# Fitting a minibinder to an aldehyde dehydrogenase

The surface we are looking at belongs to an aldehyde dehydrogenase from Comamonadaceae. It is mostly helical, with an acidic strip, a shallow stretch where glycines leave the backbone exposed, and a hydrophobic patch around a methionine and a tryptophan. Our 90-residue binder covers it mainly with its second and third helices.

Here is the target: MANDIHATAADAVSNDQVIDVLNDLLENSRDGEYGFRACAKEVDSAQLKPVFESRASQCASAASELVALIRQLGGKADDGGTVSGAMHRGWVHVKGTVGANSALSMLEECERGEDAAVARYRKALKENLPPEVRMVVQRQADGAQANHDQIKGLRDQFRSAKG

Here is the starting binder: SSEVEELLKELSEELKNPKNPKAAIFHVFIRILFIIAGIPSKETRKKMKEAMERNFEKLAEEHGINPSNQQQMDALEAILKDLREILRAQ

Folding the sequences together gives this model.
């Protein structure tokens, strides 16, 4: 069966370079999924748990989309790596801390994570990406920005309530 | 020292005789993840993640699948030291 991957790159941006950019975003998405899901599990706020879980799910969806794009370009997607798997297995079974971490503390950490995600998408969009790839990456970037703004707003709200 | 290096030192202090060891382990772990995510250099992020992998693999090899809180905190402290060394080598 003919493979109809129609990724056209400018002379300065090869499929290998595009795959590198996508794997960088995939790394970010997988780290985000793990981090936000862990935060959702441990935060002491019923209000924030679904917010962090929703963000984790968006990261998982973003990762799946990036894997598909990488494969369409003939590349090999990083599979989450031994690091992420080992860390997940090591800390998933830590019990007895549910609710011990304050809403504000977790919001501060999550906002830091969203800042990093937005910056990584901004860097990726500076590359000369094929139009089909750019469209997906731009949509994910817009989602990351929206999530960053939501987390920042909640953090500022919790800071004011404490102050 | 750099802003990140000071954060790593603060995390090391959190691991010293914490009132809730499991909460401290979780906090330090999550902070390390997001600190690494904020590192601009892809090569530096890779080195830092490899340091985490080495230390968690060592923890599993030496203490199995159910390490004590102290063993986990020692592994995290080893990671924090490796991360500071990676930053200083830049």
């Amino acid at each position: 069966m003919a493979n109809d991957i129609h990724a056209t790159a400018a002379d300065a941006v090869s499929n290998d370079q595009v795959i590198d950019v996508l794997n960088d975003l995939l790394e970010n998405s997988r780290d985000g999924e793990y981090g936000f899901r862990a935060c959702a599990k441990e935060v002491d706020s019923a209000q924030l748990k679904p917010v962090f879980e929703s963000r984790a799910s968006q990261c998982a969806s973003a990762a799946s989309e990036l894997v598909a794009l990488i494969r369409q370009l003939g590349g090999k997607a990083d599979d989450g790596g031994t690091v992420s798997g080992a860390m997940h297995r090591g800390w998933v079974h830590v019990k007895g801390t549910v609710g011990a971490n304050s809403a504000l503390s977790m919001l501060e950490e999550c906002e830091r994570g969203e800042d990093a995600a937005v910056a990584r998408y901004r860097k990726a969009l500076k590359e000369n990406l094929p139009p089909e790839v750019r469209m997906v990456v731009q949509r994910q970037a817009d989602g990351a920005q929206a999530n960053h703004d939501q987390i920042k707003g909640l953090r500022d709200q919790f800071r004011s309530a404490k102050g | 020292s750099s802003e990140v290096e000071e954060l790593l030192k603060e995390l090391s202090e959190e691991l010293k005789n914490p009132k809730n060891p499991k909460a401290a382990i979780f906090h330090v772990f999550i902070r390390i993840l997001f600190i690494i995510a904020g590192i601009p250099s892809k090569e530096t992020r890779k080195k830092m993640k490899e340091a985490m992998e080495r230390n968690f693999e060592k923890l599993a090899e030496e203490h199995g699948i159910n390490p004590s809180n102290q063993q986990q905190m020692d592994a995290l402290e080893a990671i924090l030291k490796d991360l500071r060394e990676i930053l200083r080598a830049q």

Every structure is modeled, and every verdict on binding is a prediction from that model, not a measurement. Each round makes mutations in the binder and compares the variant with the baseline, the best design so far.

## Round 1

We begin with L7->R and K49->L. L7, in helix 1, grazes target R112, while K49, in helix 3, forms salt bridges with target E27 and D31.

Predicted affinity falls sharply, and we keep the starting design. The variant has no reliable placement on the target. Leucine cannot pair with acids, and arginine may repel target R112, so either mutation could be responsible.

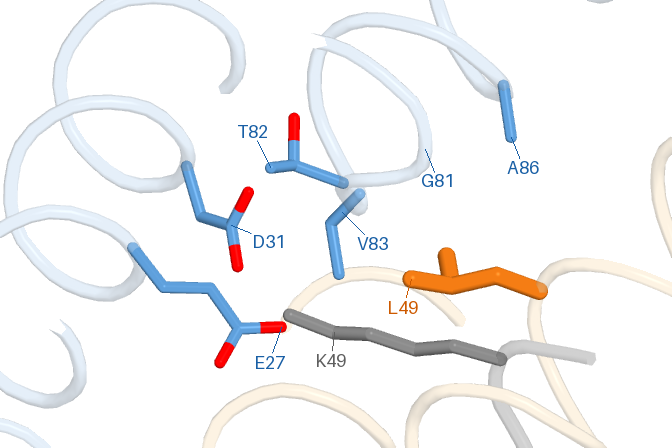
K49->L near target E27, D31 and V83, with the old side chain gray, the new one orange and target residues blue. These views use one predicted model apiece and draw its polar contacts as dashes; a bond that most other predictions lack is treated as absent in the text.

## Round 2

Now take I25->F, R45->Y and F56->M. I25 rests against target W91, and F56 against target M87 and W91. R45 pairs with target D24 and E27, close to the positive R120.

Predicted binding is greatly reduced, so the baseline stands. The model offers no trustworthy contacts to inspect. With both charged and hydrophobic contacts altered, we cannot single out a cause.

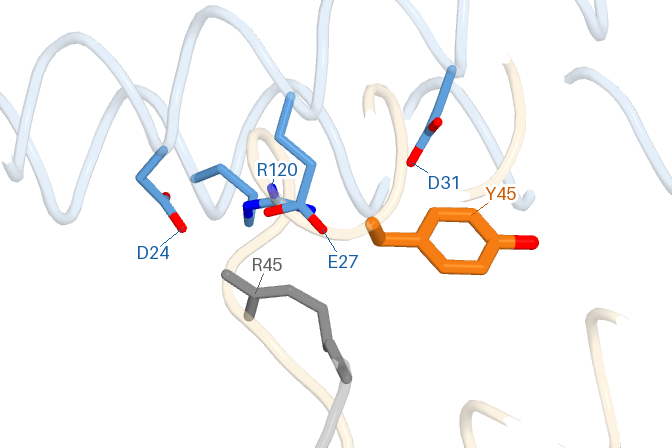
R45->Y, laid onto the baseline pose, near target D24, E27 and R120.

## Round 3

Next come K42->G and R45->Q, both in helix 3. K42 brushes target D20 and D24, and R45 bridges to target D24 and E27.

This variant badly underperforms in silico, and we drop it. Its pose is uncertain, but removing positive charge opposite the acidic strip is a plausible cause. Glycine may also loosen the helix.

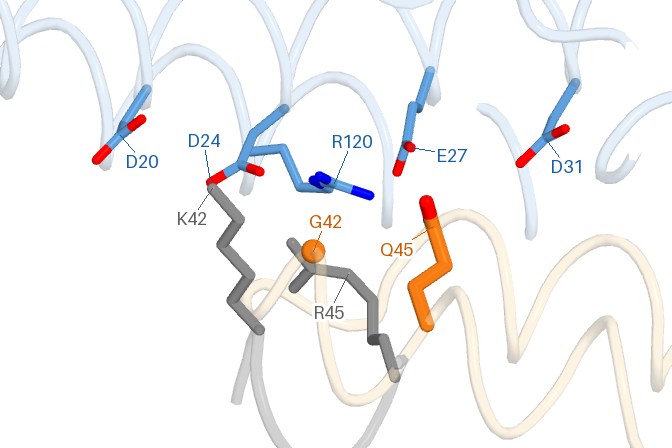
R45->Q and K42->G beside target D20, D24 and E27.

## Round 4

Consider L33->F with R45->L. L33, in helix 2, leans on target Y34, while R45 holds target D24 and E27.

The pair is predicted to destabilize the complex severely, and neither mutation stays. No convincing arrangement emerges. Leucine suits a helix but offers the acids no charge, and the larger ring at binder position 33 might add crowding.

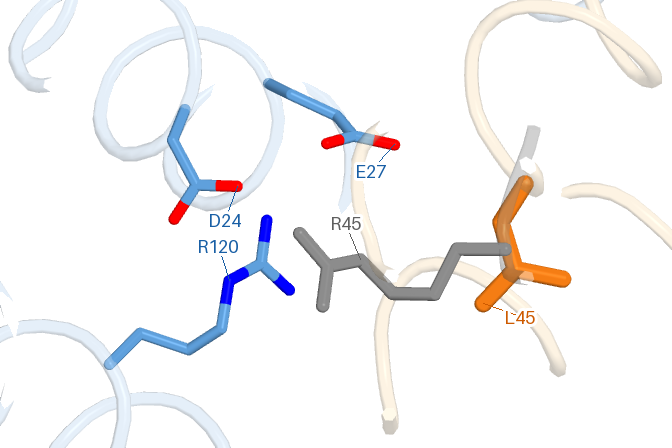
R45->L, superposed on the baseline pose, with target D24, E27 and R120.

## Round 5

Here P40->I accompanies R45->Y. P40 sits in a loop, just reaching target K123, and R45 makes its salt bridges to target D24 and E27.

Predicted affinity falls steeply, leaving the baseline in place. The binder's position is unresolved. Losing the arginine is a reasonable suspect, although replacing proline could also make the loop less rigid.

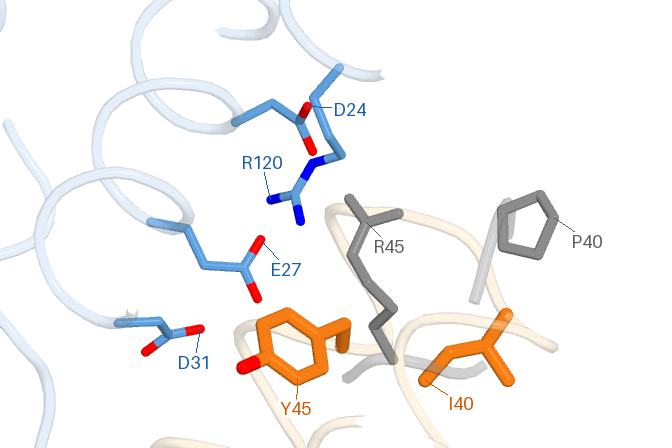
R45->Y and P40->I, overlaid on the baseline pose, with target D24, E27 and D31.

## Round 6

We turn to F29->V and M52->Q. F29, in helix 2, lies against target Y34 and W91. M52, in helix 3, meets target M87.

Predicted binding is much reduced, and we set the variant aside. Without a dependable pose, we can only infer that a smaller side chain and a more polar one cover this hydrophobic patch poorly.

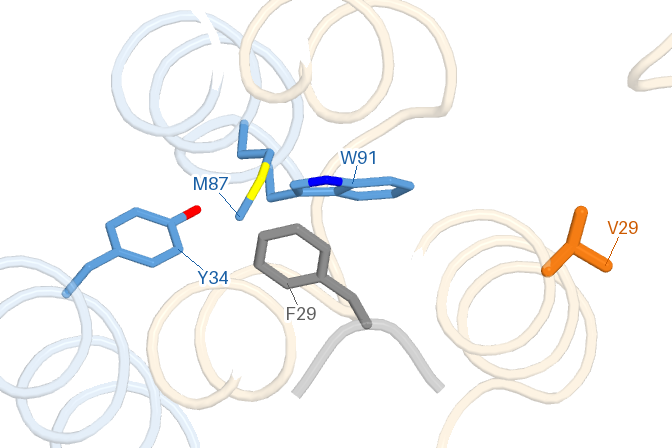
F29->V, placed on the baseline pose, among target Y34, M87 and W91.

## Round 7

The mutations are K22->G, F34->W and E53->S. In helix 2, K22 touches target V94 and T97, and F34 covers target G35, E109, C110 and G113. E53, in helix 3, has no consistent partner.

Predicted affinity rises, and all three enter the baseline. W34 spreads over target G32, G35, E109, R112 and G113, hydrogen bonding to the E109 backbone. S53 meets target V83, while G22 keeps only faint contact. Binder F26 also gains target C39, and binder F56 gains target A86. Glycines leave room for a broad ring, so tryptophan plausibly helps, though its contribution is not isolated.

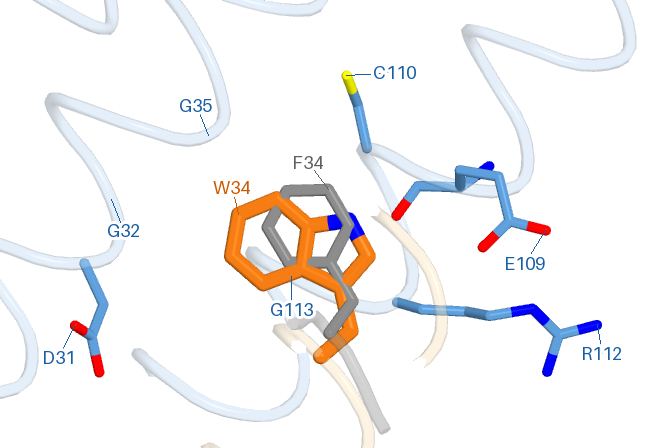
F34->W with target G32, G35, E109 and G113.

## Round 8

Now consider K49->R and N66->M. K49 pairs with target E27 and D31 and touches target V83. N66, in a loop, skims target H93.

Predicted binding is essentially unchanged, so the baseline stays. R49 preserves the salt bridges but leaves target V83, M66 remains peripheral, and binder L33 loses target Y34. Either positive side chain appears to serve at position 49.

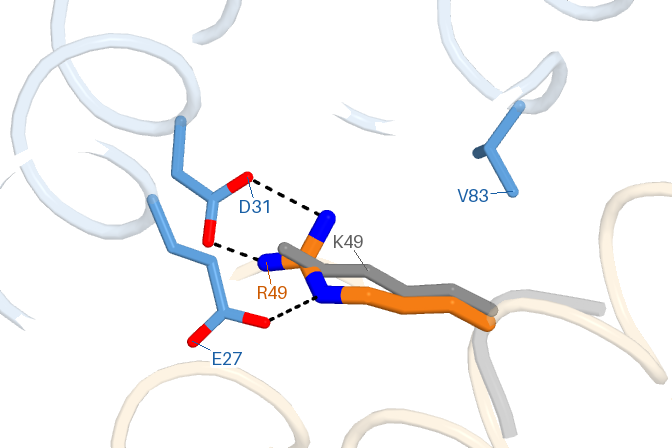
K49->R beside target E27, D31 and V83.

## Round 9

In helix 2 we have F26->V and R31->K. F26 nestles among target A38, C39, E42, W91 and M106. R31 forms a salt bridge with target E109, near target R112.

The variant underperforms in silico and is not kept. V26 no longer reaches target A38 or C39, and K31 touches target E109 without a salt bridge. Binder L33 and W34 lose some packing too. Valine may underfill the ring's space, but the two effects cannot be separated.

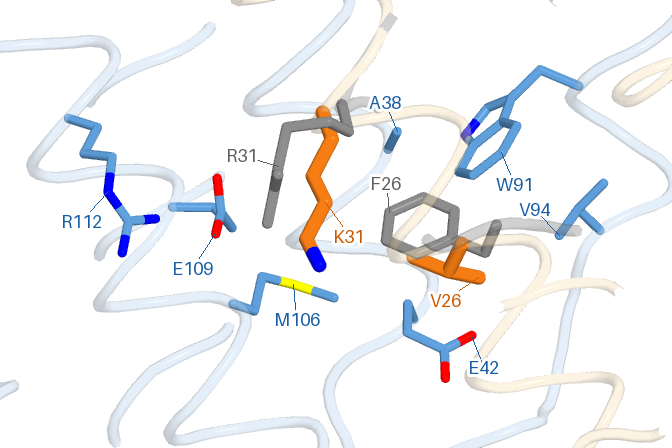
F26->V and R31->K among target A38, E42, M106 and E109.

## Round 10

This round combines I30->V and R31->E. I30, in helix 2, sits against target G35, C39 and E109, and R31 pairs with that same glutamate.

Predicted affinity falls, and the baseline holds. V30 makes only glancing contact. E31 gains a salt bridge to target R112 but brings negative charge beside target E109, and binder S53 loses target V83. Thinner packing, repulsion or both could explain the result.

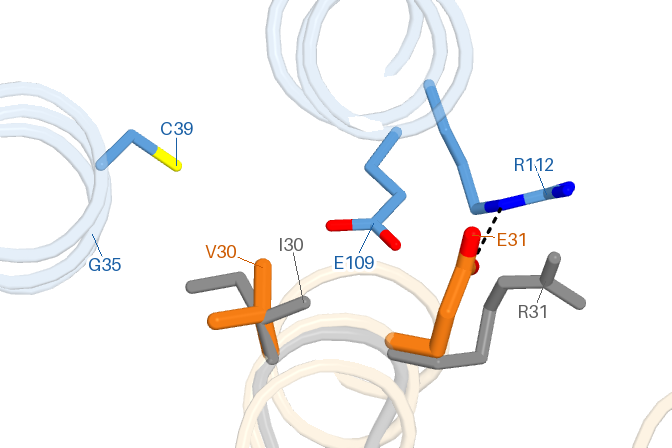
R31->E and I30->V near target G35, C39, E109 and R112.

## Round 11

Next are A23->T, I30->Y and I65->W. A23, in helix 2, lightly contacts target V98, A100 and N101. I30 covers target G35, C39 and E109. In a loop, I65 meets target H93 through packing and a backbone hydrogen bond.

Together they are predicted to destabilize the complex strongly, and none is retained. Y30 extends to target W91, T23 stays marginal, and W65 loses the hold on target H93. Binder G64 and Q72 gain hydrogen bonds to that histidine, but binder W34 leaves target G32 and G35, and binder F29 leaves target M87. The bulky tyrosine may be displacing its neighbors.

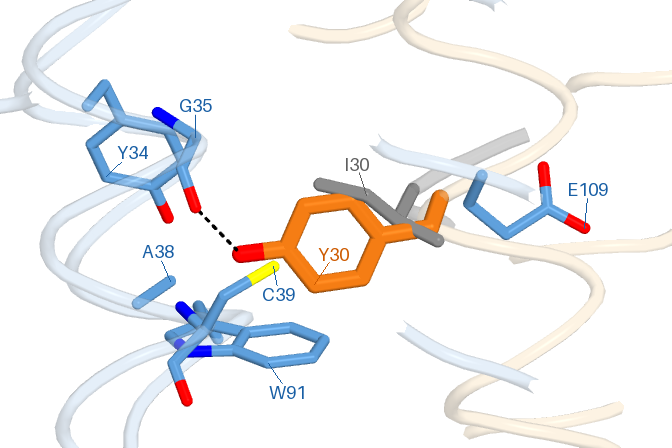
I30->Y among target G35, C39, W91 and E109.

## Round 12

Take A23->Q with R45->W. A23 lies at the fringe, by target V98, A100 and N101, while R45 pairs with target D24 and E27.

Predicted binding is drastically reduced, and we keep the baseline. The model cannot settle on a pose. Every variant lacking R45 fares this way, which suggests its salt bridges matter, although each carries other mutations too.

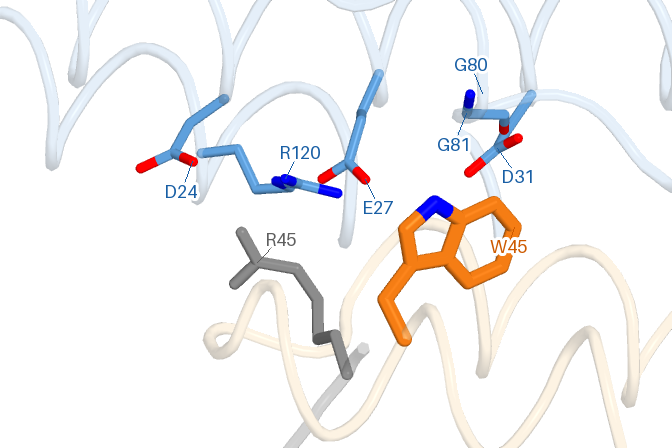
R45->W near target D24, E27 and R120.

## Round 13

Here we have I25->V, M52->Q and F56->Y. In this baseline, I25 contacts target V94, M52 target M87, and F56 target A86 and M87.

In silico, the variant underperforms by a wide margin, so we discard it. Its contacts cannot be read reliably. It shares M52->Q with round 6, and added polarity near target M87 is a possible common cause.

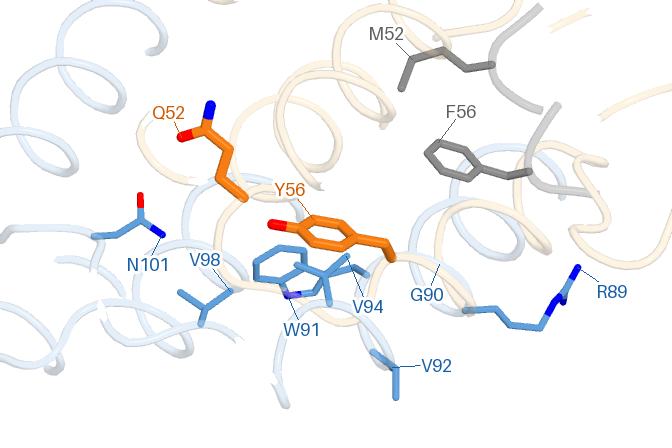
F56->Y and M52->Q, laid onto the baseline pose, with target R89, G90, W91 and V94.

## Round 14

Now look at L33->H and A60->I. L33 rests on target Y34 and M87. A60, in helix 3, scarcely reaches target R89.

Predicted binding is improved, and this becomes the baseline. H33 lies against target D31, Y34 and G35 and hydrogen bonds to the D31 backbone. I60 packs against target R89, and binder A37 gains target D31, while binder W34, K49 and S53 shed some packing. The new hydrogen bond, the larger aliphatic side chain or both may outweigh those losses.

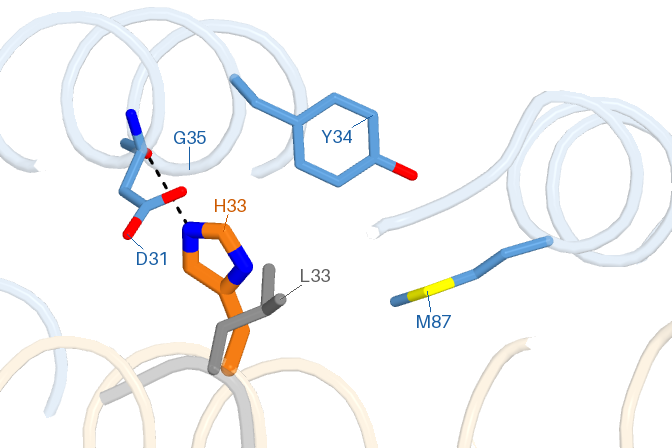
L33->H beside target D31, Y34, G35 and M87.

## Round 15

We move to I30->L and I39->V. I30 contacts target G35, C39 and E109, and the loop residue I39 grazes target R120.

Predicted affinity holds about level, and the baseline is retained. L30 trades target G35 for M106, and V39 has no lasting contact. Binder W34 gains target D31, while binder F56 loses target M87. These exchanges may roughly cancel.

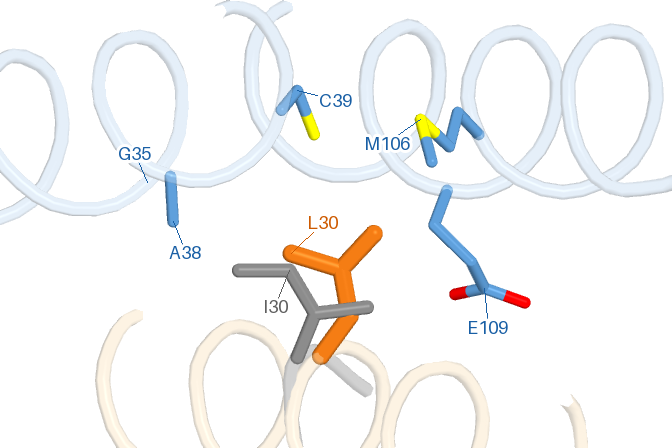
I30->L among target G35, C39, M106 and E109.

## Round 16

The mutations are R31->A and K42->R. R31 bridges to target E109 but lies near the like charge of target R112. K42 now pairs with target D78.

The pair is predicted to stabilize the complex, and both are carried forward. R42 forms salt bridges with target E27 and D78. A31 still touches target E109, and binder L7 settles against target R112. Arginine's longer reach may help at position 42, while relief of repulsion may offset the salt bridge lost at position 31.

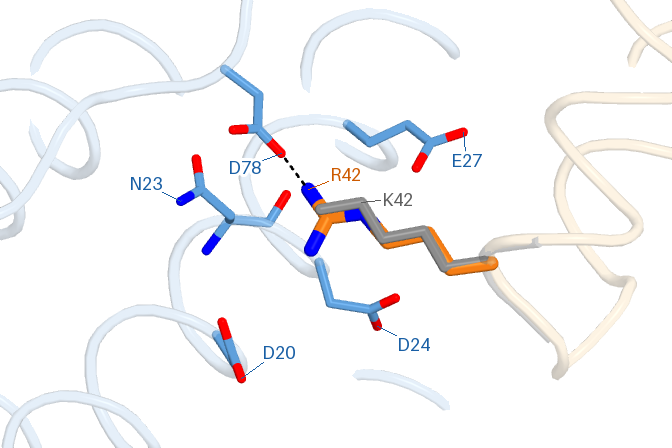
K42->R near target D24, E27 and D78.

## The design and its target

The best design overall comes from round 16, and it far outperforms the start in silico. It carries K22->G, R31->A, L33->H, F34->W, K42->R, E53->S and A60->I.

Here is its sequence: SSEVEELLKELSEELKNPKNPGAAIFHVFIAIHWIIAGIPSRETRKKMKEAMSRNFEKLIEEHGINPSNQQQMDALEAILKDLREILRAQ

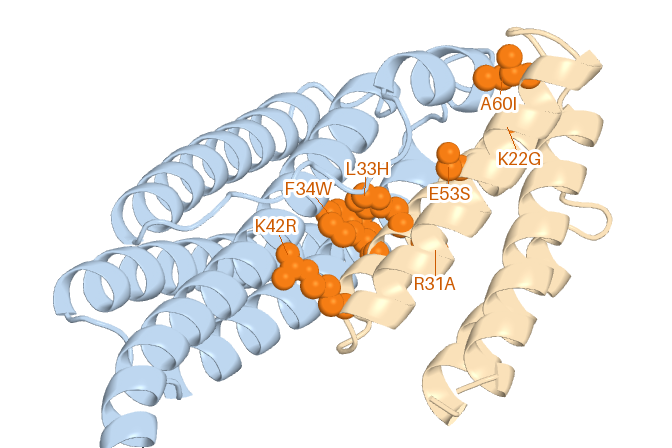
The whole final complex, with the target pale blue, the binder pale orange and side chains that differ from the start as orange spheres.

So what does this target want? Opposite its acidic D24, E27, D31 and D78, the predictions favor positive binder residues: arginine at 42 and 45, and lysine or arginine at 49.

Along binder helix 2, they favor a close fit. That means phenylalanine at 26, isoleucine or leucine at 30, and histidine at 33 and tryptophan at 34, whose rings both pack and hydrogen bond to the target backbone. Alanine appears sufficient at 31, near the opposing charges of target E109 and R112.

Over target M87 and W91, the favored design is largely hydrophobic, with binder F56 touching both and binder L59 and I60 against the tryptophan. Binder F29 covers target Y34.

Because the mutations come in groups, these preferences remain inferences. The predictions argue against removing positive charge opposite the acidic strip, shrinking the binder's rings at 26 or 29, placing tyrosine at 30 or an acid at 31, and making positions 52 and 56 more polar.